User: How can a binder cover a patch of small hydrophobic side chains while also accommodating the exposed backbone and charged groups beside it? That is the problem at this site on a Post-SET domain-containing protein from Solirubrobacterales.

The target sequence is: MESRAERLALNEAAFRVANERAREWEERHQEMETELYLCECGDLSCPERIPLSREAYESVRSDSRRFFCAPGHQITDVETVIERHEHYVVVEKDPEVARLVTETDPRQP

The starting 72-residue minibinder is: SEEEERLEKTIGIALFLADIIEDTESEKDKKILKSLIIQKAAYAENKEKVLEKLRKNGFEEIYELLKSYFQN

A model of the two together, with the target as the first chain:
Amino acid sequence: MESRAERLALNEAAFRVANERAREWEERHQEMETELYLCECGDLSCPERIPLSREAYESVRSDSRRFFCAPGHQITDVETVIERHEHYVVVEKDPEVARLVTETDPRQP
Amino acid sequence: SEEEERLEKTIGIALFLADIIEDTESEKDKKILKSLIIQKAAYAENKEKVLEKLRKNGFEEIYELLKSYFQN
């Protein structure tokens, strides 16, 4: 049914939904500051959460093709590392799945 | 141990997702998030511990969802 690239992109998009809802929850409640987000790699079993500043998180969300993951969790045959940081890398999904990750982006109209 | 640390991380993610699911109004997003918490818990080495923590923290509906899923 779905290609491997599409399946991985859907996993990452699901993590993005969770992180977006967490950010909205934090804004409304503002009790325990948490900047720990789910690692947005394609591995559904990944137990990692990653510290990002609010600004770093928003930078990733500025483009529907961008996701972040723990260093080494990127899958370079379906995405390209565009930033490397101490606790995470930012990846950009290949054009093959650009429409899919755009259509599933909570920030797209 | 490493197994215990991974389990604690998984429990943390499950509680995190449970909070978000209960706060989410969008049925489309809820469906995505419910699928995600099921899959995260399915990979847990000790699923019963995950279920126990969800129930103890008051996530009864999510507890029942996961319990029904893991019994079949």

Reply: The binder uses two helices, lying against a helical stretch of the target and the neighbouring loop and strands. All structures and binding outcomes here are computed, and none has been measured. Each mutant is made from the working design, the best so far, and compared with it.

User: Binder Tyr43 rests against target loop residues Leu44 and Ser45. With Tyr43His, is binding tightened or loosened?

Reply: Seemingly neither, in the prediction. Histidine keeps the Ser45 contact and loses Leu44, which suggests that reaching Leu44 from here matters little. Tyrosine stays.

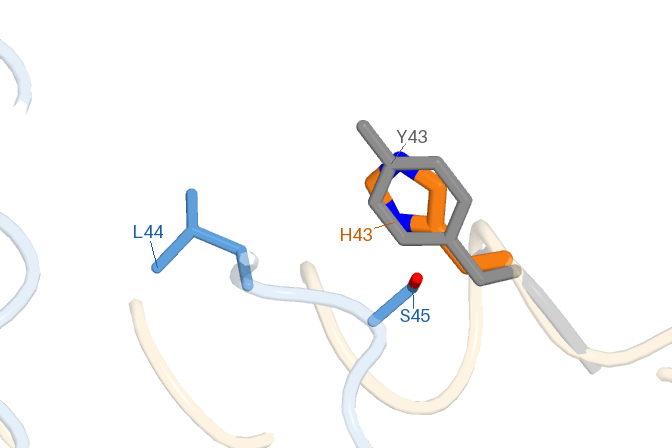
Tyr43His is shown with the old side chain in gray, the new one in orange, and target Leu44 and Ser45 in blue. Dashes in these pictures mark polar contacts in a single prediction; the text counts only contacts that most of the models share.

User: Binder Ile32 touches Ala14 and Val17 on the target helix. Is Ile32Val affinity-enhancing, affinity-reducing or neutral?

Reply: Neutral, as modelled. Valine reaches both residues, so isoleucine's extra carbon appears dispensable. The change is not kept.

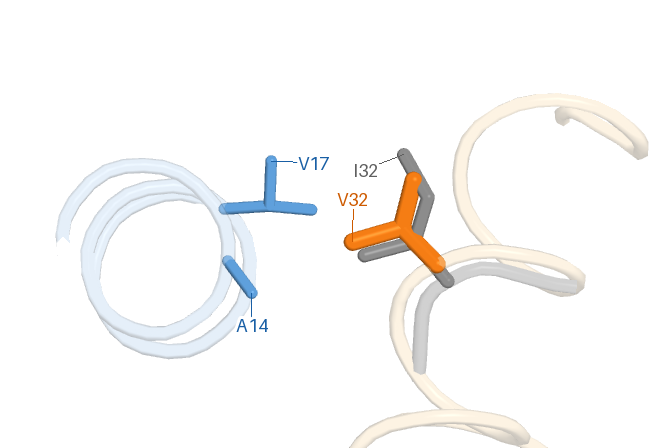
Ile32Val is shown beside target Ala14 and Val17.

User: Back at the binder tyrosine beside target Leu44 and Ser45, does Tyr43Lys weaken the interaction?

Reply: Yes, it is predicted to, and it is dropped. Lysine keeps only Ser45, just as histidine does, so the contacts don't explain the difference. Its charge or flexibility may be unwelcome here.

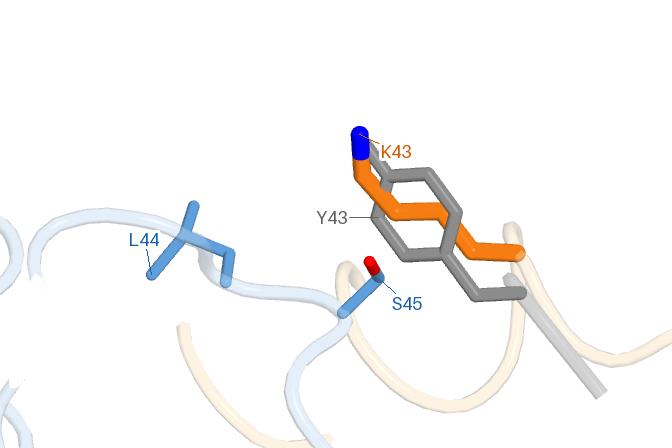
Tyr43Lys is shown beside target Leu44 and Ser45.

User: In the binder's first helix, Lys9 lies against target Pro47 and forms a salt bridge with Glu48. Does Lys9Val tighten or loosen binding?

Reply: It loosens predicted binding greatly, so lysine stays. Valine still touches Pro47 but cannot pair with Glu48. Binder Arg6 also loses target Ser45 and Pro47, and binder Ile13 loses Arg49, although binder Leu36 gains Ala14. The charge pair may hold this end of the helix against the loop, and valine's poor fit to helices could add to the cost.

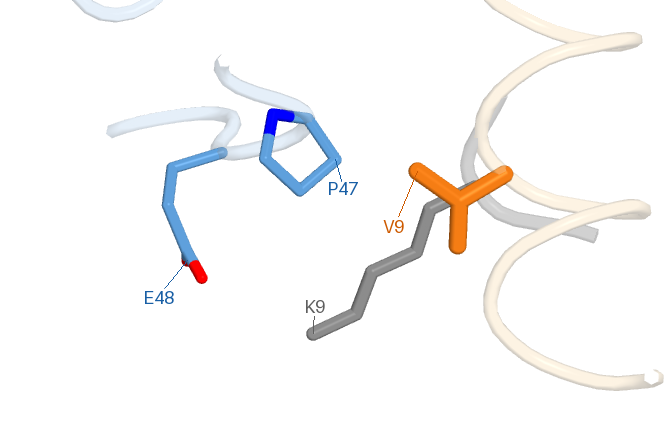
Lys9Val is shown with target Pro47 and Glu48.

User: How would you classify Tyr43Ser, which removes the binder ring that meets target Leu44 and Ser45?

Reply: Neutral for computed affinity, and not adopted. Serine touches Ser45, and elsewhere binder Ile20 gains target Trp25. The ring seems unnecessary, which points to something about lysine itself as the earlier problem at position 43.

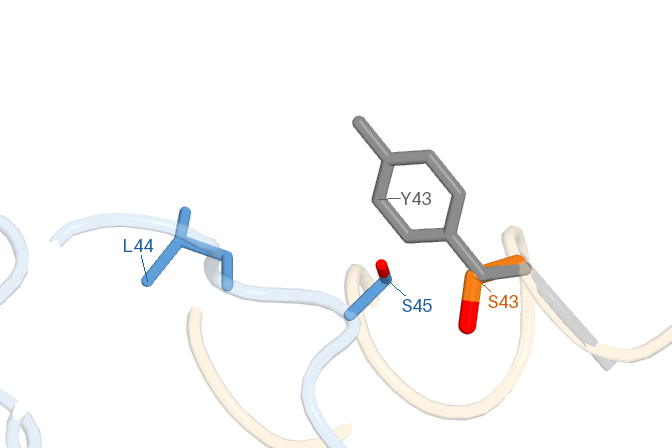
Tyr43Ser is shown with target Leu44 and Ser45.

User: Glu25, in a binder loop, has no lasting contact with the target. Does Glu25Gln weaken the interaction?

Reply: No, the modelled interaction is essentially unaffected. Glutamine only grazes target Arg21, so the position is probably too peripheral for its charge to matter much. Glutamate stays.

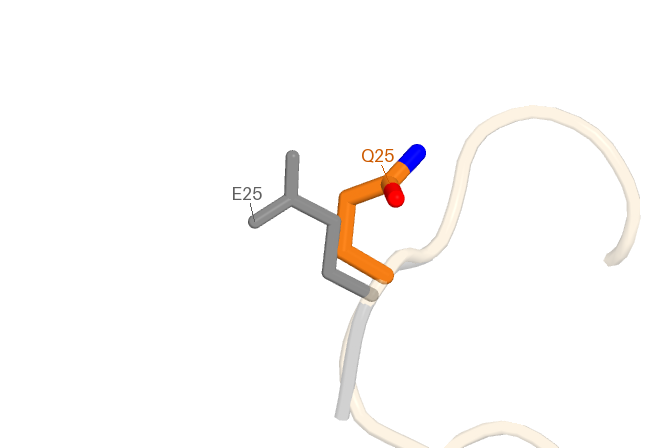
Glu25Gln is shown with no target residue near enough to draw.

User: Binder Asp23 touches target Trp25 and forms a salt bridge with Arg28. With Asp23Asn, is binding tighter or looser?

Reply: Apparently neither, by the prediction, so aspartate remains. Asparagine keeps Trp25 and gives up the salt bridge. This pair may gain little over leaving both charges in water.

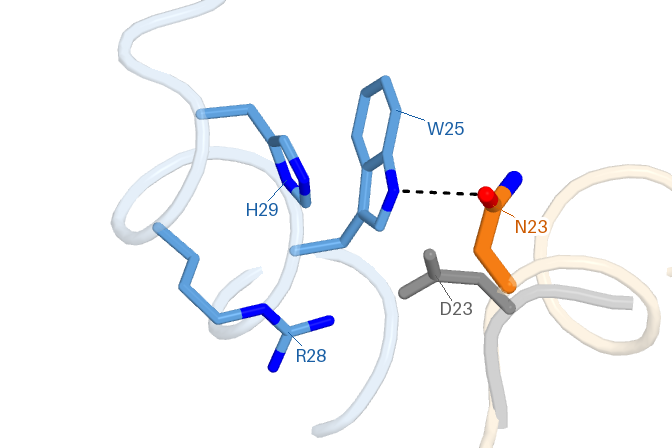
Asp23Asn is shown with target Trp25, Arg28 and His29.

User: Binder Lys40 lies against target Phe15 and Leu44 and hydrogen-bonds to the backbone of Leu44 and Cys46. Which class does Lys40Ile fall into?

Reply: Neutral, as predicted affinity goes. Isoleucine keeps only Phe15, while binder Leu36 gains target Ala14 and binder Ile13 loses Arg49. Losing the hydrogen bonds may be offset by no longer having to strip water from a charge. The working design is still the starting sequence.

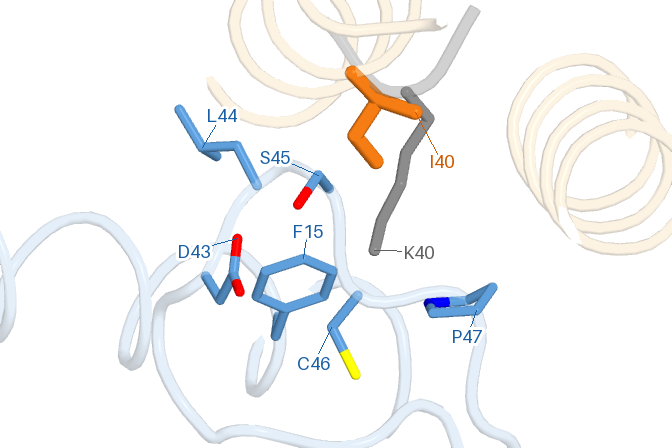
Lys40Ile is shown with target Phe15 and the stretch from Asp43 to Pro47.

User: Binder Ile20 sits against Arg21 and Ala22 of the target helix. Does Ile20Leu weaken the interaction?

Reply: No, the predicted interaction tightens, and this mutant becomes the working design. Leucine keeps both contacts and adds target Ala18. Binder Leu36 also gains target Ala14, while binder Leu33 loses Val17. Branching farther from the backbone probably lets leucine fill the space over the small alanines, and leucine generally suits helices better.

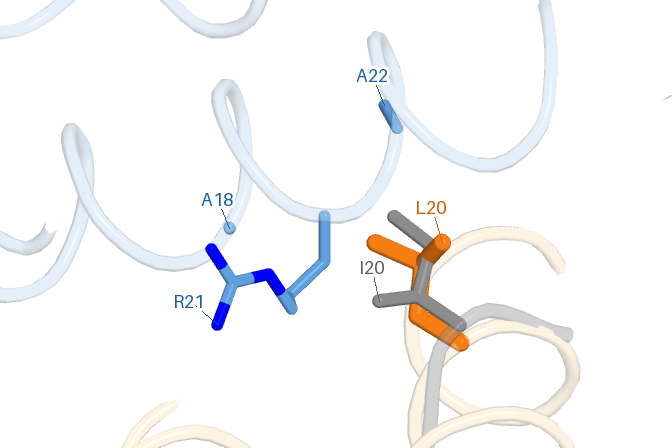
Ile20Leu is shown with target Ala18, Arg21 and Ala22.

User: In this working design, binder Asp29 touches target Val17 and Arg21, forming a salt bridge with the arginine. Does Asp29Ser tighten or loosen binding?

Reply: It loosens it, by the look of the model, and is dropped. Serine just brushes Val17 and loses Arg21, so the missing charge pair and reduced packing are the likely causes.

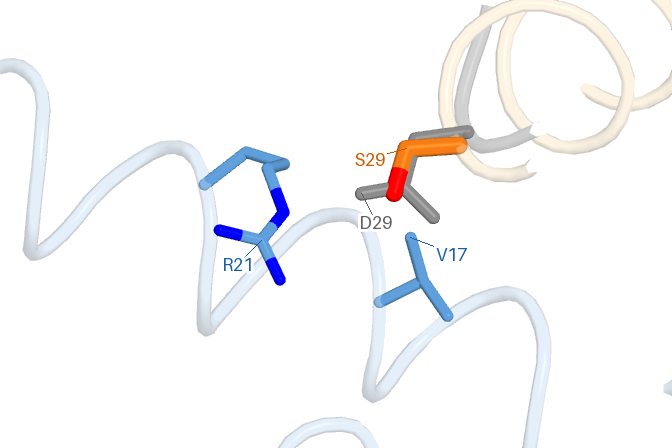
Asp29Ser is shown with target Val17 and Arg21.

User: And how would you classify Asp29Trp, which replaces that same partner of target Val17 and Arg21 with a large aromatic residue?

Reply: Affinity-reducing, in the prediction. Tryptophan touches target Val17 and Pro106. Target Arg21 now bonds with binder Asp23 and Thr24, and binder Ile13 loses target Arg49. Both replacements remove the salt bridge from position 29, and the new contacts apparently cannot make up for it. Aspartate stays.

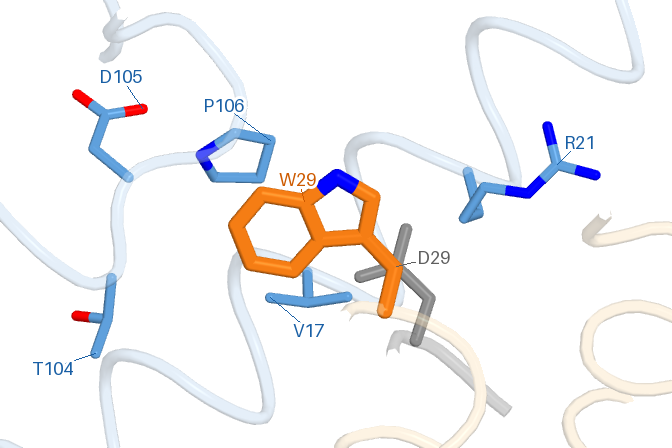
Asp29Trp is shown with target Val17, Arg21 and Thr104 through Pro106.

User: Binder Ile13 nestles among target Leu38, Pro47 and Arg49. Does Ile13Ser weaken the interaction?

Reply: No, computed binding is about the same. Serine trades that packing for a hydrogen bond to the Pro47 backbone. Binder Leu17 now touches target Leu38 and binder Lys9 lies against Glu48, though binder Lys40 loses Phe15. The gains plausibly balance the losses, and isoleucine is retained.

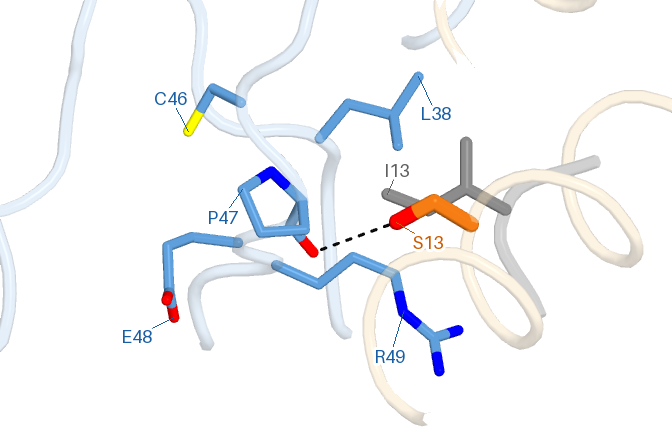
Ile13Ser is shown with target Leu38 and Cys46 through Arg49.

User: Binder Leu36 covers target Ala14 and Phe15. With Leu36Val, is binding tightened or loosened?

Reply: Seemingly neither, as modelled, so it is not kept. Valine touches both residues, suggesting that a smaller hydrophobic group suffices. Elsewhere, binder Lys9 gains packing against target Glu48, while binder Arg6 and Lys40 lose hydrogen bonds to target Ser45 and Leu44, respectively.

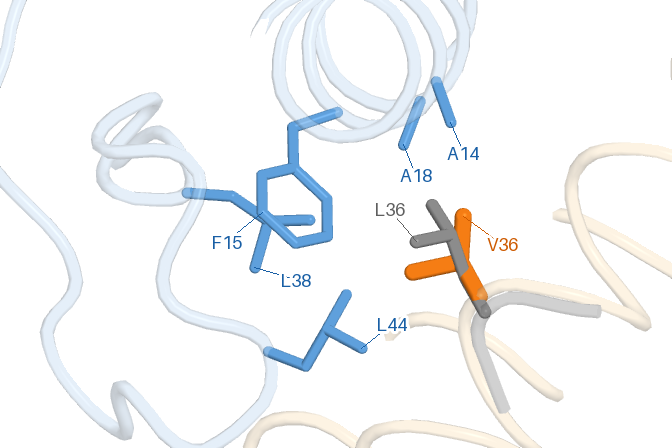
Leu36Val is shown with target Ala14, Phe15, Ala18, Leu38 and Leu44.

User: Binder Lys40 currently touches target Phe15 and hydrogen-bonds to the backbone of Leu44 and Cys46. Is Lys40Gln enhancing, reducing or neutral?

Reply: It is predicted to enhance affinity, and it joins Ile20Leu in the working design. Glutamine keeps the backbone bonds and touches target Ser45 in place of Phe15. Binder Arg6 loses a hydrogen bond to Ser45, and binder Tyr43 loses Leu44. The amide probably satisfies the loop backbone without the cost of burying a charge, whereas isoleucine removes the charge and the bonds together.

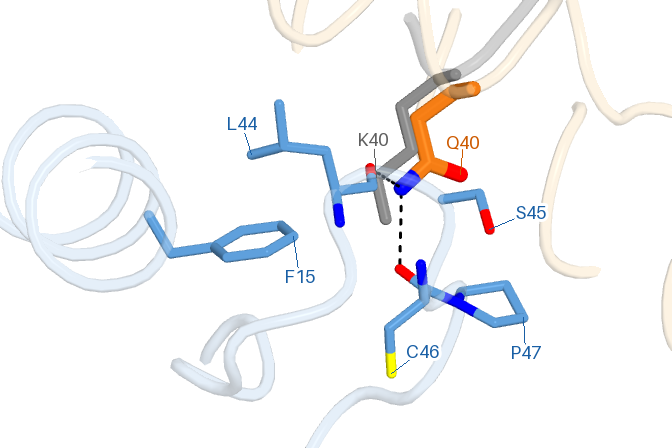
Lys40Gln is shown with target Phe15 and Leu44 through Pro47.

User: Binder Gln39 leans on target Leu44. Does Gln39His weaken the interaction?

Reply: No, it is expected to be essentially unaffected. Histidine meets the same leucine and seems to offer an equivalent surface. Glutamine stays.

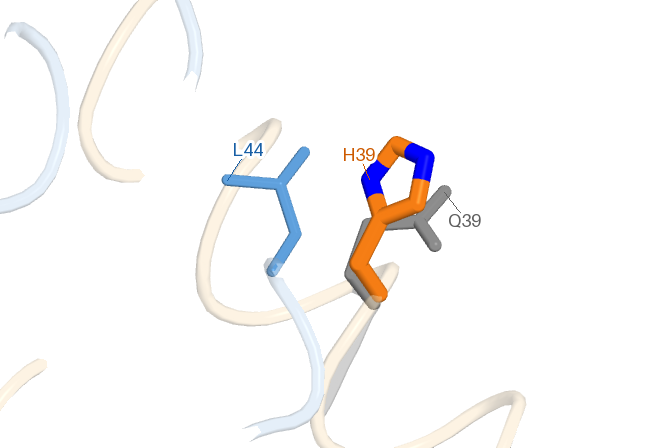
Gln39His is shown beside target Leu44.

User: At the binder leucine over target Ala14 and Phe15, does Leu36Ile tighten or loosen binding?

Reply: It tightens predicted binding and is carried forward. Isoleucine has the same partners, so the contacts alone don't explain the gain. It may fit better by combining valine's branching with leucine's size, though the valine mutant lacks Lys40Gln and is an imperfect comparison.

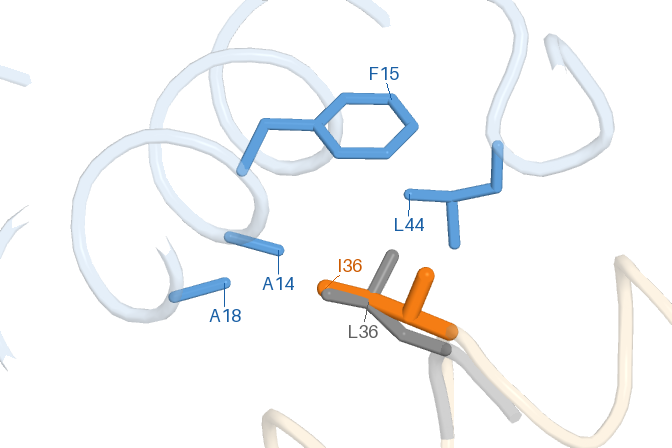
Leu36Ile is shown with target Ala14, Phe15, Ala18 and Leu44.

User: Which design comes out best overall?

Reply: Ile20Leu/Leu36Ile/Lys40Gln, which is predicted to bind far better than the start and has a confidently modelled interface.

Its sequence is: SEEEERLEKTIGIALFLADLIEDTESEKDKKILKSIIIQQAAYAENKEKVLEKLRKNGFEEIYELLKSYFQN

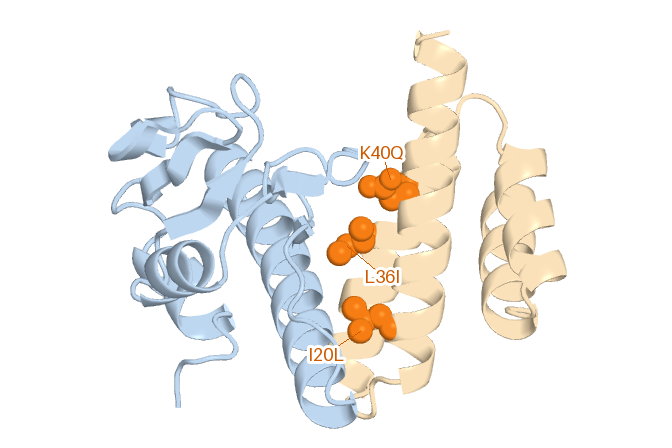
The whole complex is shown with the target in pale blue, the binder in pale orange, and the Ile20Leu/Leu36Ile/Lys40Gln side chains as orange spheres.

User: So what does this target want from a binder?

Reply: The predictions favor well-fitted aliphatic side chains against the target helix: leucine at binder position 20, over target Ala18, Arg21 and Ala22, and isoleucine at 36, over Ala14 and Phe15. Binder Phe16, Ile32 and Leu33 complete that hydrophobic surface. At binder position 40 they favor glutamine, a neutral hydrogen-bond donor to the target loop's backbone.

They also favor keeping binder Lys9 paired with target Glu48 and binder Asp29 with target Arg21, whereas the charge on binder Asp23 appears optional. Binder positions 13, 25, 32 and 39 tolerate the replacements tried, and 43 accepts histidine or serine. The changes to avoid, on these predictions, are valine at 9, serine or tryptophan at 29, and lysine at 43.